# Side-chain replacements in a YceD minibinder

The starting design is a 63-residue minibinder with two helices, set against the large ribosomal RNA subunit accumulation protein YceD from Methylococcaceae. Nothing here is measured: all structures and outcomes are computed predictions.

Target: MPEHLPDAVDPIAFAEKRGHLVGRLAIGDLDRLAPMVKNPEGHVDLDLQFGKQGRLPLIEGRVAAQLVLECQCCLGPLEWNIDSKVRLGIVESVDAALLLPEDTEALIVEPDVEVLLADIVQDELLLAVPVIPQHDDCHLPGETPAPAEARRNPFASLADLKLKSTSEE

Starting design: RRRRRELLKRIYRRPMEPELVAIMRFRREVRERLPEDDAREIMAVDLEMMRGKEAAMEEALAQ

The first helix supplies most of the interface. Binder Arg3, Arg13, Arg27 and Arg31 hydrogen-bond to the target's backbone, while Arg10, Arg14, Glu17 and Arg28 form salt bridges with target Glu124, Asp123, Arg32 and Glu70, respectively. Binder Leu20, Val21 and Met24 gather around target Met36. The second helix rests against target Leu75, Val131, Ile132, Leu140 and Pro141.

## 1. Positions 24, 52 and 53

The binder replacements are methionine 24 to arginine, glycine 52 to arginine and lysine 53 to methionine. Met24 lies against target Met36 and Gln72; the other two, in the second helix, have no lasting contact.

The predicted verdict on this variant is beneficial, and all three replacements carry forward. The binder shifts, and Arg24 meets target Gln72 and Pro133 and hydrogen-bonds to the Val131 backbone. A long donor reaching a loop carbonyl is a plausible reason, though its effect is not isolated.

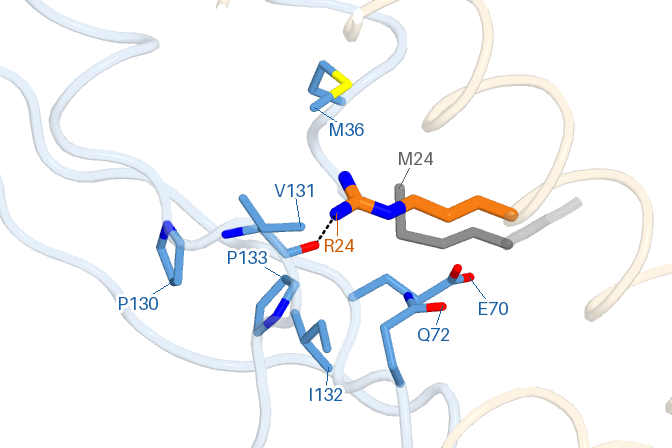
Methionine 24 (gray) to arginine (orange), with target residues including Met36, Gln72, Val131 and Pro133 in blue. In every panel, a dashed line is a polar contact in that particular model; the discussion ignores those that don't recur across predictions.

## 2. Positions 29 and 47

This variant takes glutamate 29 to threonine and leucine 47 to isoleucine. Glu29 grazes target Leu161 and Lys164, while Leu47 sits against target Gln72, Cys73 and Leu140.

The computed binding verdict: greatly worsened. Thr29 has no stable partner, Ile47 trades target Cys73 for Ile132, and binder Arg27 loses its bond to the backbone of target Gln72. Both new residues are beta-branched, which may suit these helices poorly.

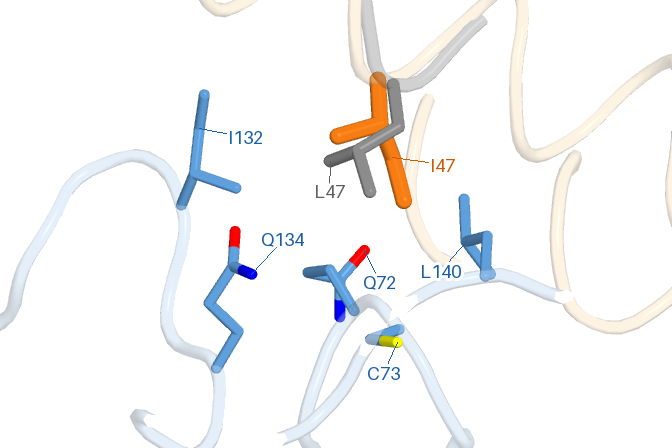
Leucine 47 to isoleucine, near target Gln72, Cys73, Ile132 and Leu140.

## 3. Positions 41 and 54

The second helix receives glutamate 41 to arginine and glutamate 54 to arginine. Glu41 pairs with target Arg151 and touches Pro154; Glu54 rests on target Val131 and Ile132.

On a quick pass, the pair seems to hurt predicted binding badly. No reliable placement emerges, so new contacts cannot be read. Repulsion between Arg41 and target Arg151 is one possible cause.

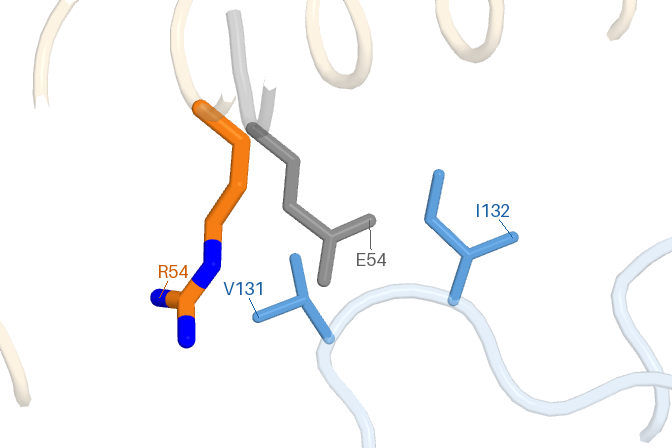
Glutamate 54 to arginine, with target Val131 and Ile132.

## 4. Positions 40 and 50

The replacements are arginine 40 to tyrosine and methionine 50 to phenylalanine, both in the second helix. Arg40 contacts target Pro141, and Met50 target Ile132.

With these applied, binding is expected to weaken. Both rings keep the old partners and Phe50 adds target Val131, but binder Phe26 leaves target Leu158 and binder Asp38 loses its salt bridge to target Arg152. The stiffer rings may disturb how the helices sit.

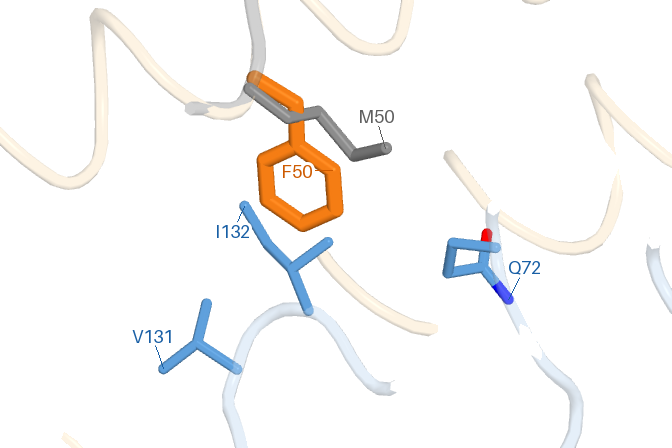
Methionine 50 to phenylalanine, beside target Gln72, Val131 and Ile132.

## 5. Positions 13, 24 and 42

This variant combines arginine 13 to proline, arginine 24 to tyrosine and isoleucine 42 to arginine. Arg13 bonds to the target backbone at Leu126 and Val129, and Arg24 at Val131. Ile42 lies against target Pro154 and Phe155.

Annotation for the binder: these should make it bind far worse. The model cannot place it with confidence. Each replacement is suspect, since proline disrupts helices, tyrosine lacks arginine's flexible reach, and Arg42 brings charge to a nonpolar patch.

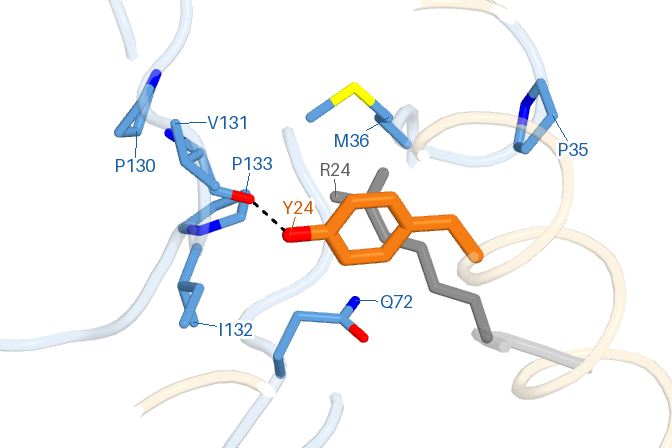
Arginine 24 to tyrosine, with target Met36, Gln72, Val131 and Pro133.

## 6. Positions 4, 9 and 33

The first helix takes arginine 4 to leucine, lysine 9 to tryptophan and arginine 33 to aspartate. Arg4 rests on target Leu98, Lys9 brushes target Leu127, and Arg33 leans on target Leu161.

Predicted binding with this set worsens sharply. Leu4 keeps its partner and Trp9 reaches target Val131, but Asp33 holds nothing. Nearby, binder Leu34 loses target Ser157 and Leu158, and binder Asp38 loses target Arg152. Loosening around the binder's turn may contribute.

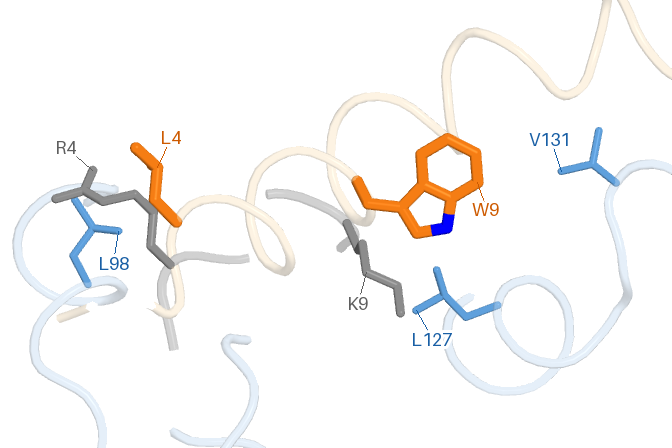
Lysine 9 to tryptophan and arginine 4 to leucine, with target Leu98, Leu127 and Val131.

## 7. Positions 4 and 33

The replacements are arginine 4 to methionine and arginine 33 to methionine, at sites touching target Leu98 and Leu161, respectively.

The modelled verdict on the variant is strongly detrimental. Met4 stays on target Leu98, Met33 disengages, and binder Leu34 and Val45 lose target Leu158 and Phe155. The repeated loss of contact points toward Arg33, but both variants also remove Arg4, whose charge may matter near an acidic stretch of the target.

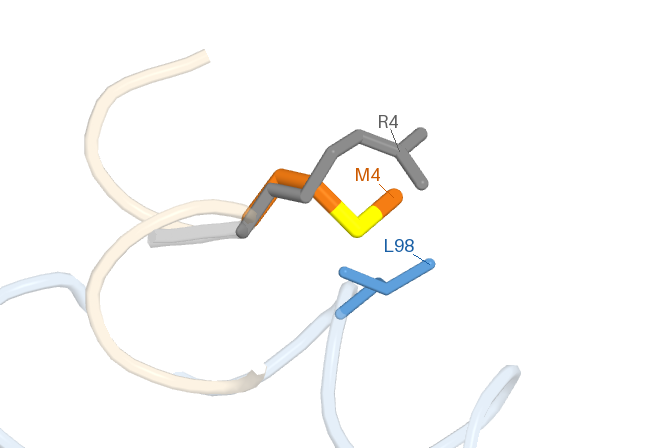
Arginine 4 to methionine, beside target Leu98.

## 8. Positions 13 and 27

This variant takes arginine 13 to lysine and arginine 27 to lysine. Arg13 bonds to the backbone of target Leu126 and Val129, and Arg27 to the backbone and side chain of target Gln72.

The predicted binding verdict: much worsened, with no dependable pose. Lysine keeps the charge, so at least one site probably needs arginine's longer reach and its ability to donate hydrogen bonds across a broad, flat group.

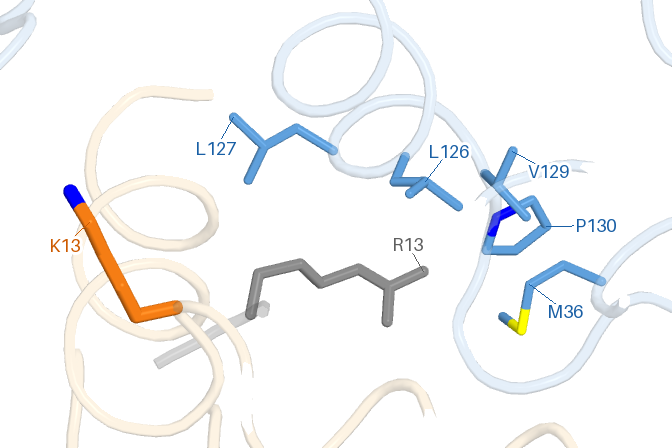
Arginine 13 to lysine, with the variant overlaid on the earlier pose near target Leu126, Leu127 and Val129.

## 9. Positions 15 and 51

The replacements are proline 15 to glutamate and arginine 51 to glutamate. Pro15 sits within the first helix without a regular partner; Arg51 touches target Ile132 and hydrogen-bonds to Gln134.

At first look, the pair seems to help predicted binding, and it joins the best design so far. Glu15 has no lasting contact, and Glu51 stays on target Ile132. Binder Arg13 gains target Val131 and the Leu127 backbone, and binder Arg14 pairs with target Asp123. Removing proline may regularize the helix beside these arginines, though neither replacement is tested alone.

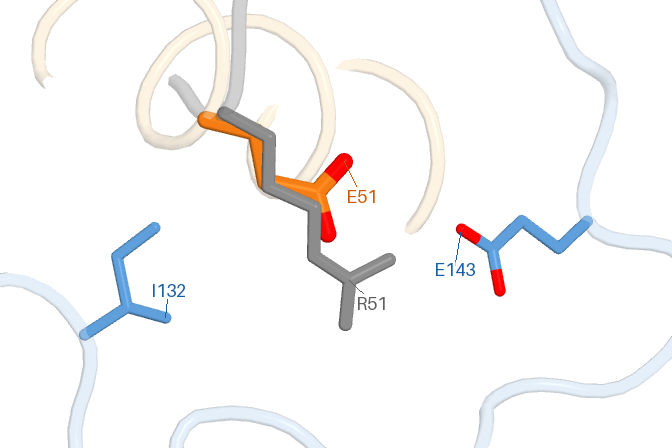
Arginine 51 to glutamate, with the old binder overlaid on the new pose near target Ile132 and Glu143.

## 10. Positions 52 and 56

The second helix receives arginine 52 to lysine and alanine 56 to leucine. Neither old residue consistently touches the target.

With both in place, modelled binding should weaken. The new residues also stay clear, while binder Arg10 loses its salt bridge to target Glu105 and packing elsewhere rearranges. Direct contacts do not explain the result.

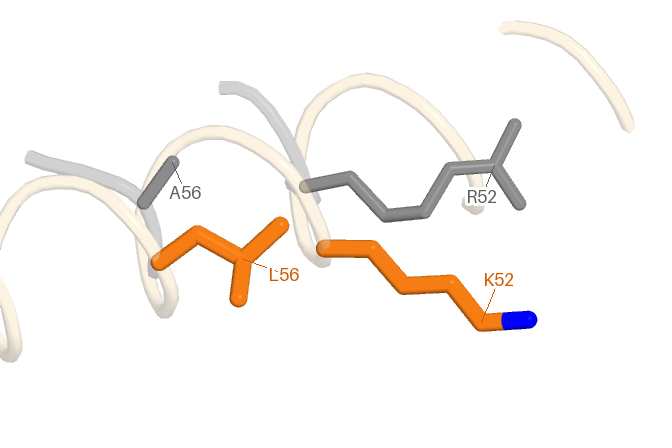
Arginine 52 to lysine and alanine 56 to leucine, with the old binder overlaid on the new pose and no target residue near enough to draw.

## 11. Positions 16 and 54

This variant takes methionine 16 to glutamine and glutamate 54 to phenylalanine. The old residues meet target Val131 from different helices.

The annotation here is that the binder is predicted to bind far worse. Phe54 covers target Val131 and Ile132, but Gln16 loses contact, and binder Met50 leaves target Gln72. A more polar residue at 16 or the lost acid at 54 could be responsible.

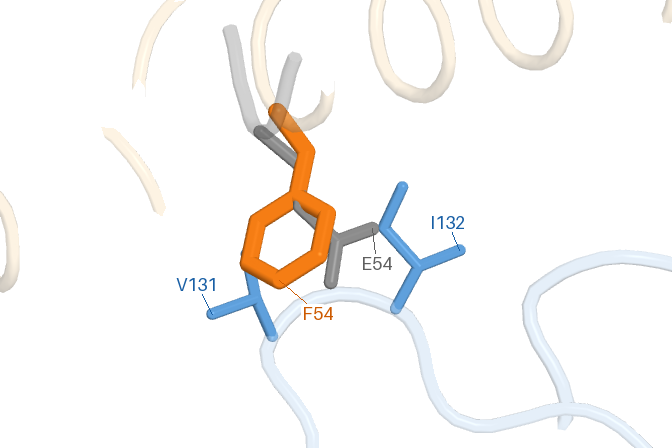
Glutamate 54 to phenylalanine, with the old binder overlaid on the new pose beside target Val131 and Ile132.

## 12. Positions 20, 54 and 59

The replacements are leucine 20 to phenylalanine, glutamate 54 to asparagine and glutamate 59 to aspartate. Leu20 contacts target Met36 and Val131, Glu54 shares that valine, and Glu59 has no stable partner.

Computed binding with these worsens. Phe20 and Asn54 keep the same partners, but binder Met16 loses target Val131 and binder Arg13 loses the backbone of target Leu127. The ring may crowd its neighbors, although every variant lacking Glu54 has also fared worse.

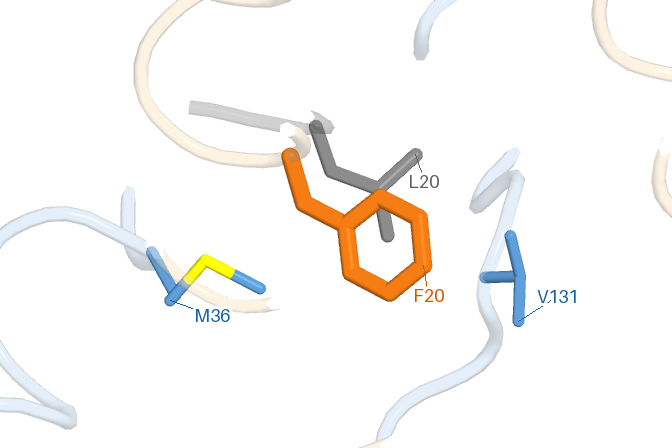
Leucine 20 to phenylalanine, with the old binder overlaid on the new pose beside target Met36 and Val131.

## 13. Positions 4 and 27

The first helix takes arginine 4 to glutamine and arginine 27 to glutamate. Arg4 now only skims target Leu98, while Arg27 hydrogen-bonds to target Gln72.

The prediction for this variant is strongly detrimental. Gln4 rests on target Leu98, but Glu27 lands near target Glu70, the binder moves, and its Arg28 loses the salt bridge to that glutamate. Repulsion and lost hydrogen bonds likely contribute.

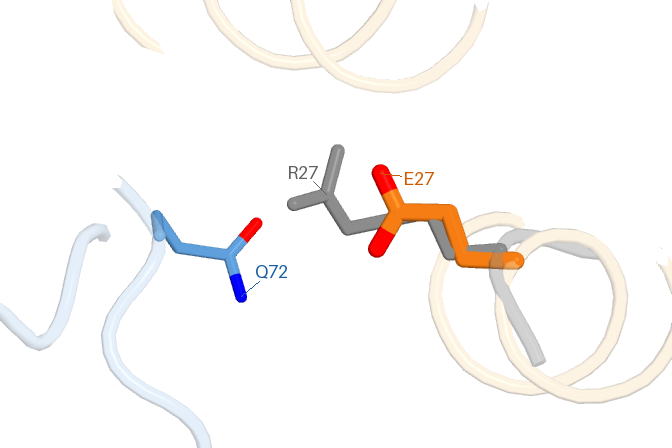
Arginine 27 to glutamate, with the old binder overlaid on the new pose near target Gln72.

## 14. Positions 17, 21 and 43

This variant combines glutamate 17 to arginine, valine 21 to leucine and methionine 43 to leucine. Glu17 pairs with target Arg32, Val21 sits on target Pro35 and Met36, and Met43 on target Leu75.

The modelled binding verdict: severely worsened. Arg17 adds packing but faces the like charge of target Arg32. Leu21 keeps its partners, and Leu43 scarcely reaches target Leu75. The charge reversal is a likely cause, perhaps compounded by looser packing at 43.

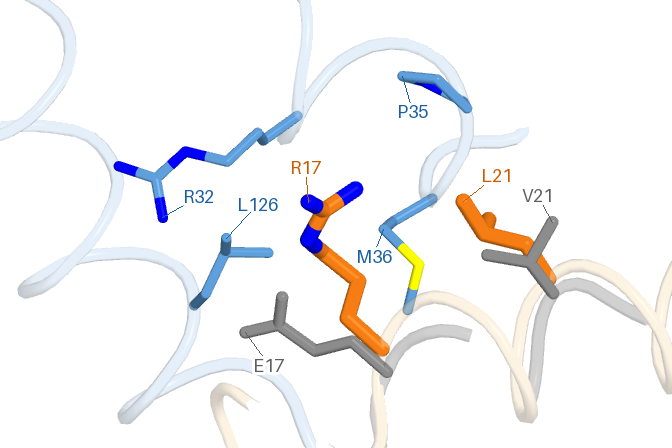
Glutamate 17 to arginine and valine 21 to leucine, with the old binder overlaid on the new pose near target Arg32, Pro35, Met36 and Leu126.

## 15. Positions 6, 49 and 51

The replacements are glutamate 6 to glutamine, methionine 49 to arginine and glutamate 51 to arginine. Glu6 lies near the like-charged target Glu105, Met49 has no regular partner, and Glu51 touches target Ile132.

On a quick pass, the set seems binding-neutral in the prediction, and it is not kept. Gln6 removes the repulsion, Arg49 stays free, and Arg51 adds a salt bridge to target Glu143. Restoring Arg51 without evident cost suggests that removing Pro15 matters more in variant 9, although effects could cancel here.

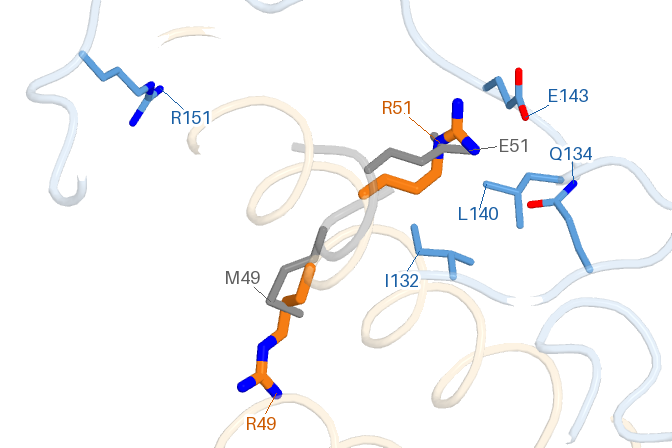
Glutamate 51 to arginine and methionine 49 to arginine, near target Ile132, Gln134 and Glu143.

## 16. Positions 37 and 46

The second helix receives aspartate 37 to glutamate and aspartate 46 to leucine. Neither aspartate has a lasting target contact.

When these are applied, binding is predicted to strengthen, and both carry forward. Glu37 forms a salt bridge with target Arg152, and binder Glu41 and Val45 gain target Pro154 and Phe155. Glutamate's extra length probably supplies the reach, while Leu46, still without a partner, may steady the helix.

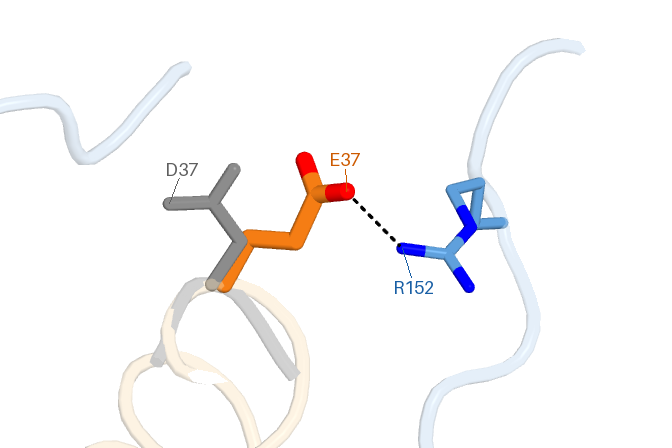
Aspartate 37 to glutamate, with the old binder overlaid on the new pose beside target Arg152.

## 17. Positions 6, 16 and 31

This variant takes glutamate 6 to glutamine, methionine 16 to leucine and arginine 31 to lysine. Glu6 is near target Glu105, and Met16 grazes target Val131. Arg31 bonds to the backbone of target Cys74 and rests on Leu75.

Annotation for the binder: it is expected to bind about as well, so the best design so far stands. Gln6 brushes target Glu102 and Glu105, Leu16 has no firm contact, and Lys31 retains only target Leu75. The lost backbone bond appears dispensable, or is offset by other changes.

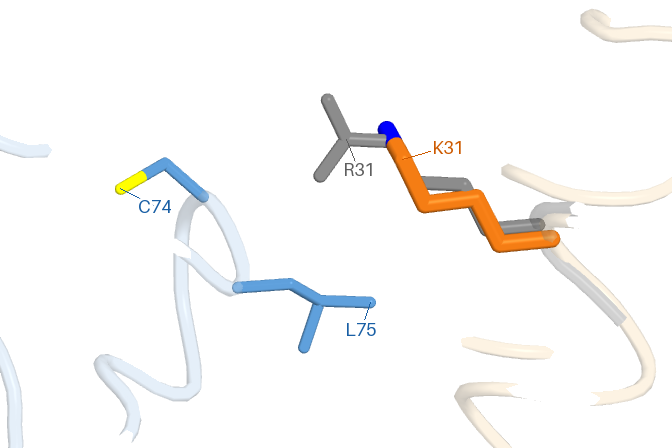
Arginine 31 to lysine, beside target Cys74 and Leu75.

## The resulting design

The best design overall is variant 16, predicted to bind far better than the start. It accumulates Glu15, Arg24, Glu37, Leu46, Glu51, Arg52 and Met53, and its interface is modelled with confidence.

Final design: RRRRRELLKRIYRREMEPELVAIRRFRREVRERLPEEDAREIMAVLLEMMERMEAAMEEALAQ

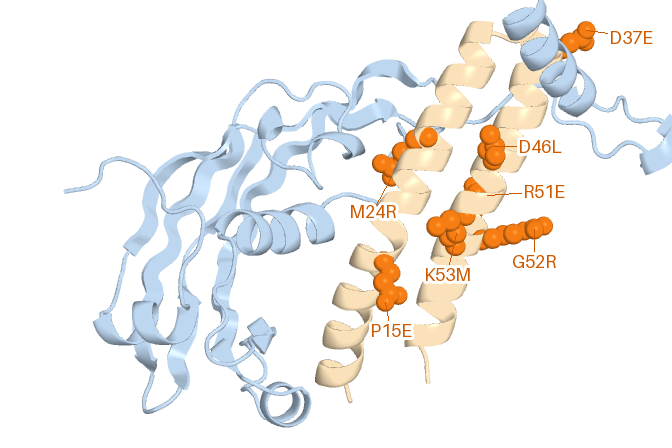
The final complex, with the target pale blue, the binder pale orange and side chains that differ from the start as orange spheres.

## What YceD wants from a binder

The predictions favor arginines at binder positions 13, 24 and 27, donating hydrogen bonds to the target backbone at Leu126, Val129, Val131 and Gln72. Around them, charges should match locally: binder Arg10, Arg14 and Arg28 face target acids, while binder Glu17 meets target Arg32, and binder Glu37 and Asp38 meet target Arg152.

Medium-sized nonpolar side chains at binder positions 20, 21, 42, 43 and 50 supply packing in the favored design, supported by Arg33 and Leu34 against target Leu161. Because replacements come in groups, these assignments remain inferences.

The predictions discourage proline within the first helix, charge reversals at binder positions 17, 27 and 41, and exchanging both Arg13 and Arg27 for lysine. They also favor retaining binder Arg4, Arg33, Leu47 and Glu54. Added bulk deserves caution: every variant introducing an aromatic ring is predicted to bind worse, even where the ring gains contacts.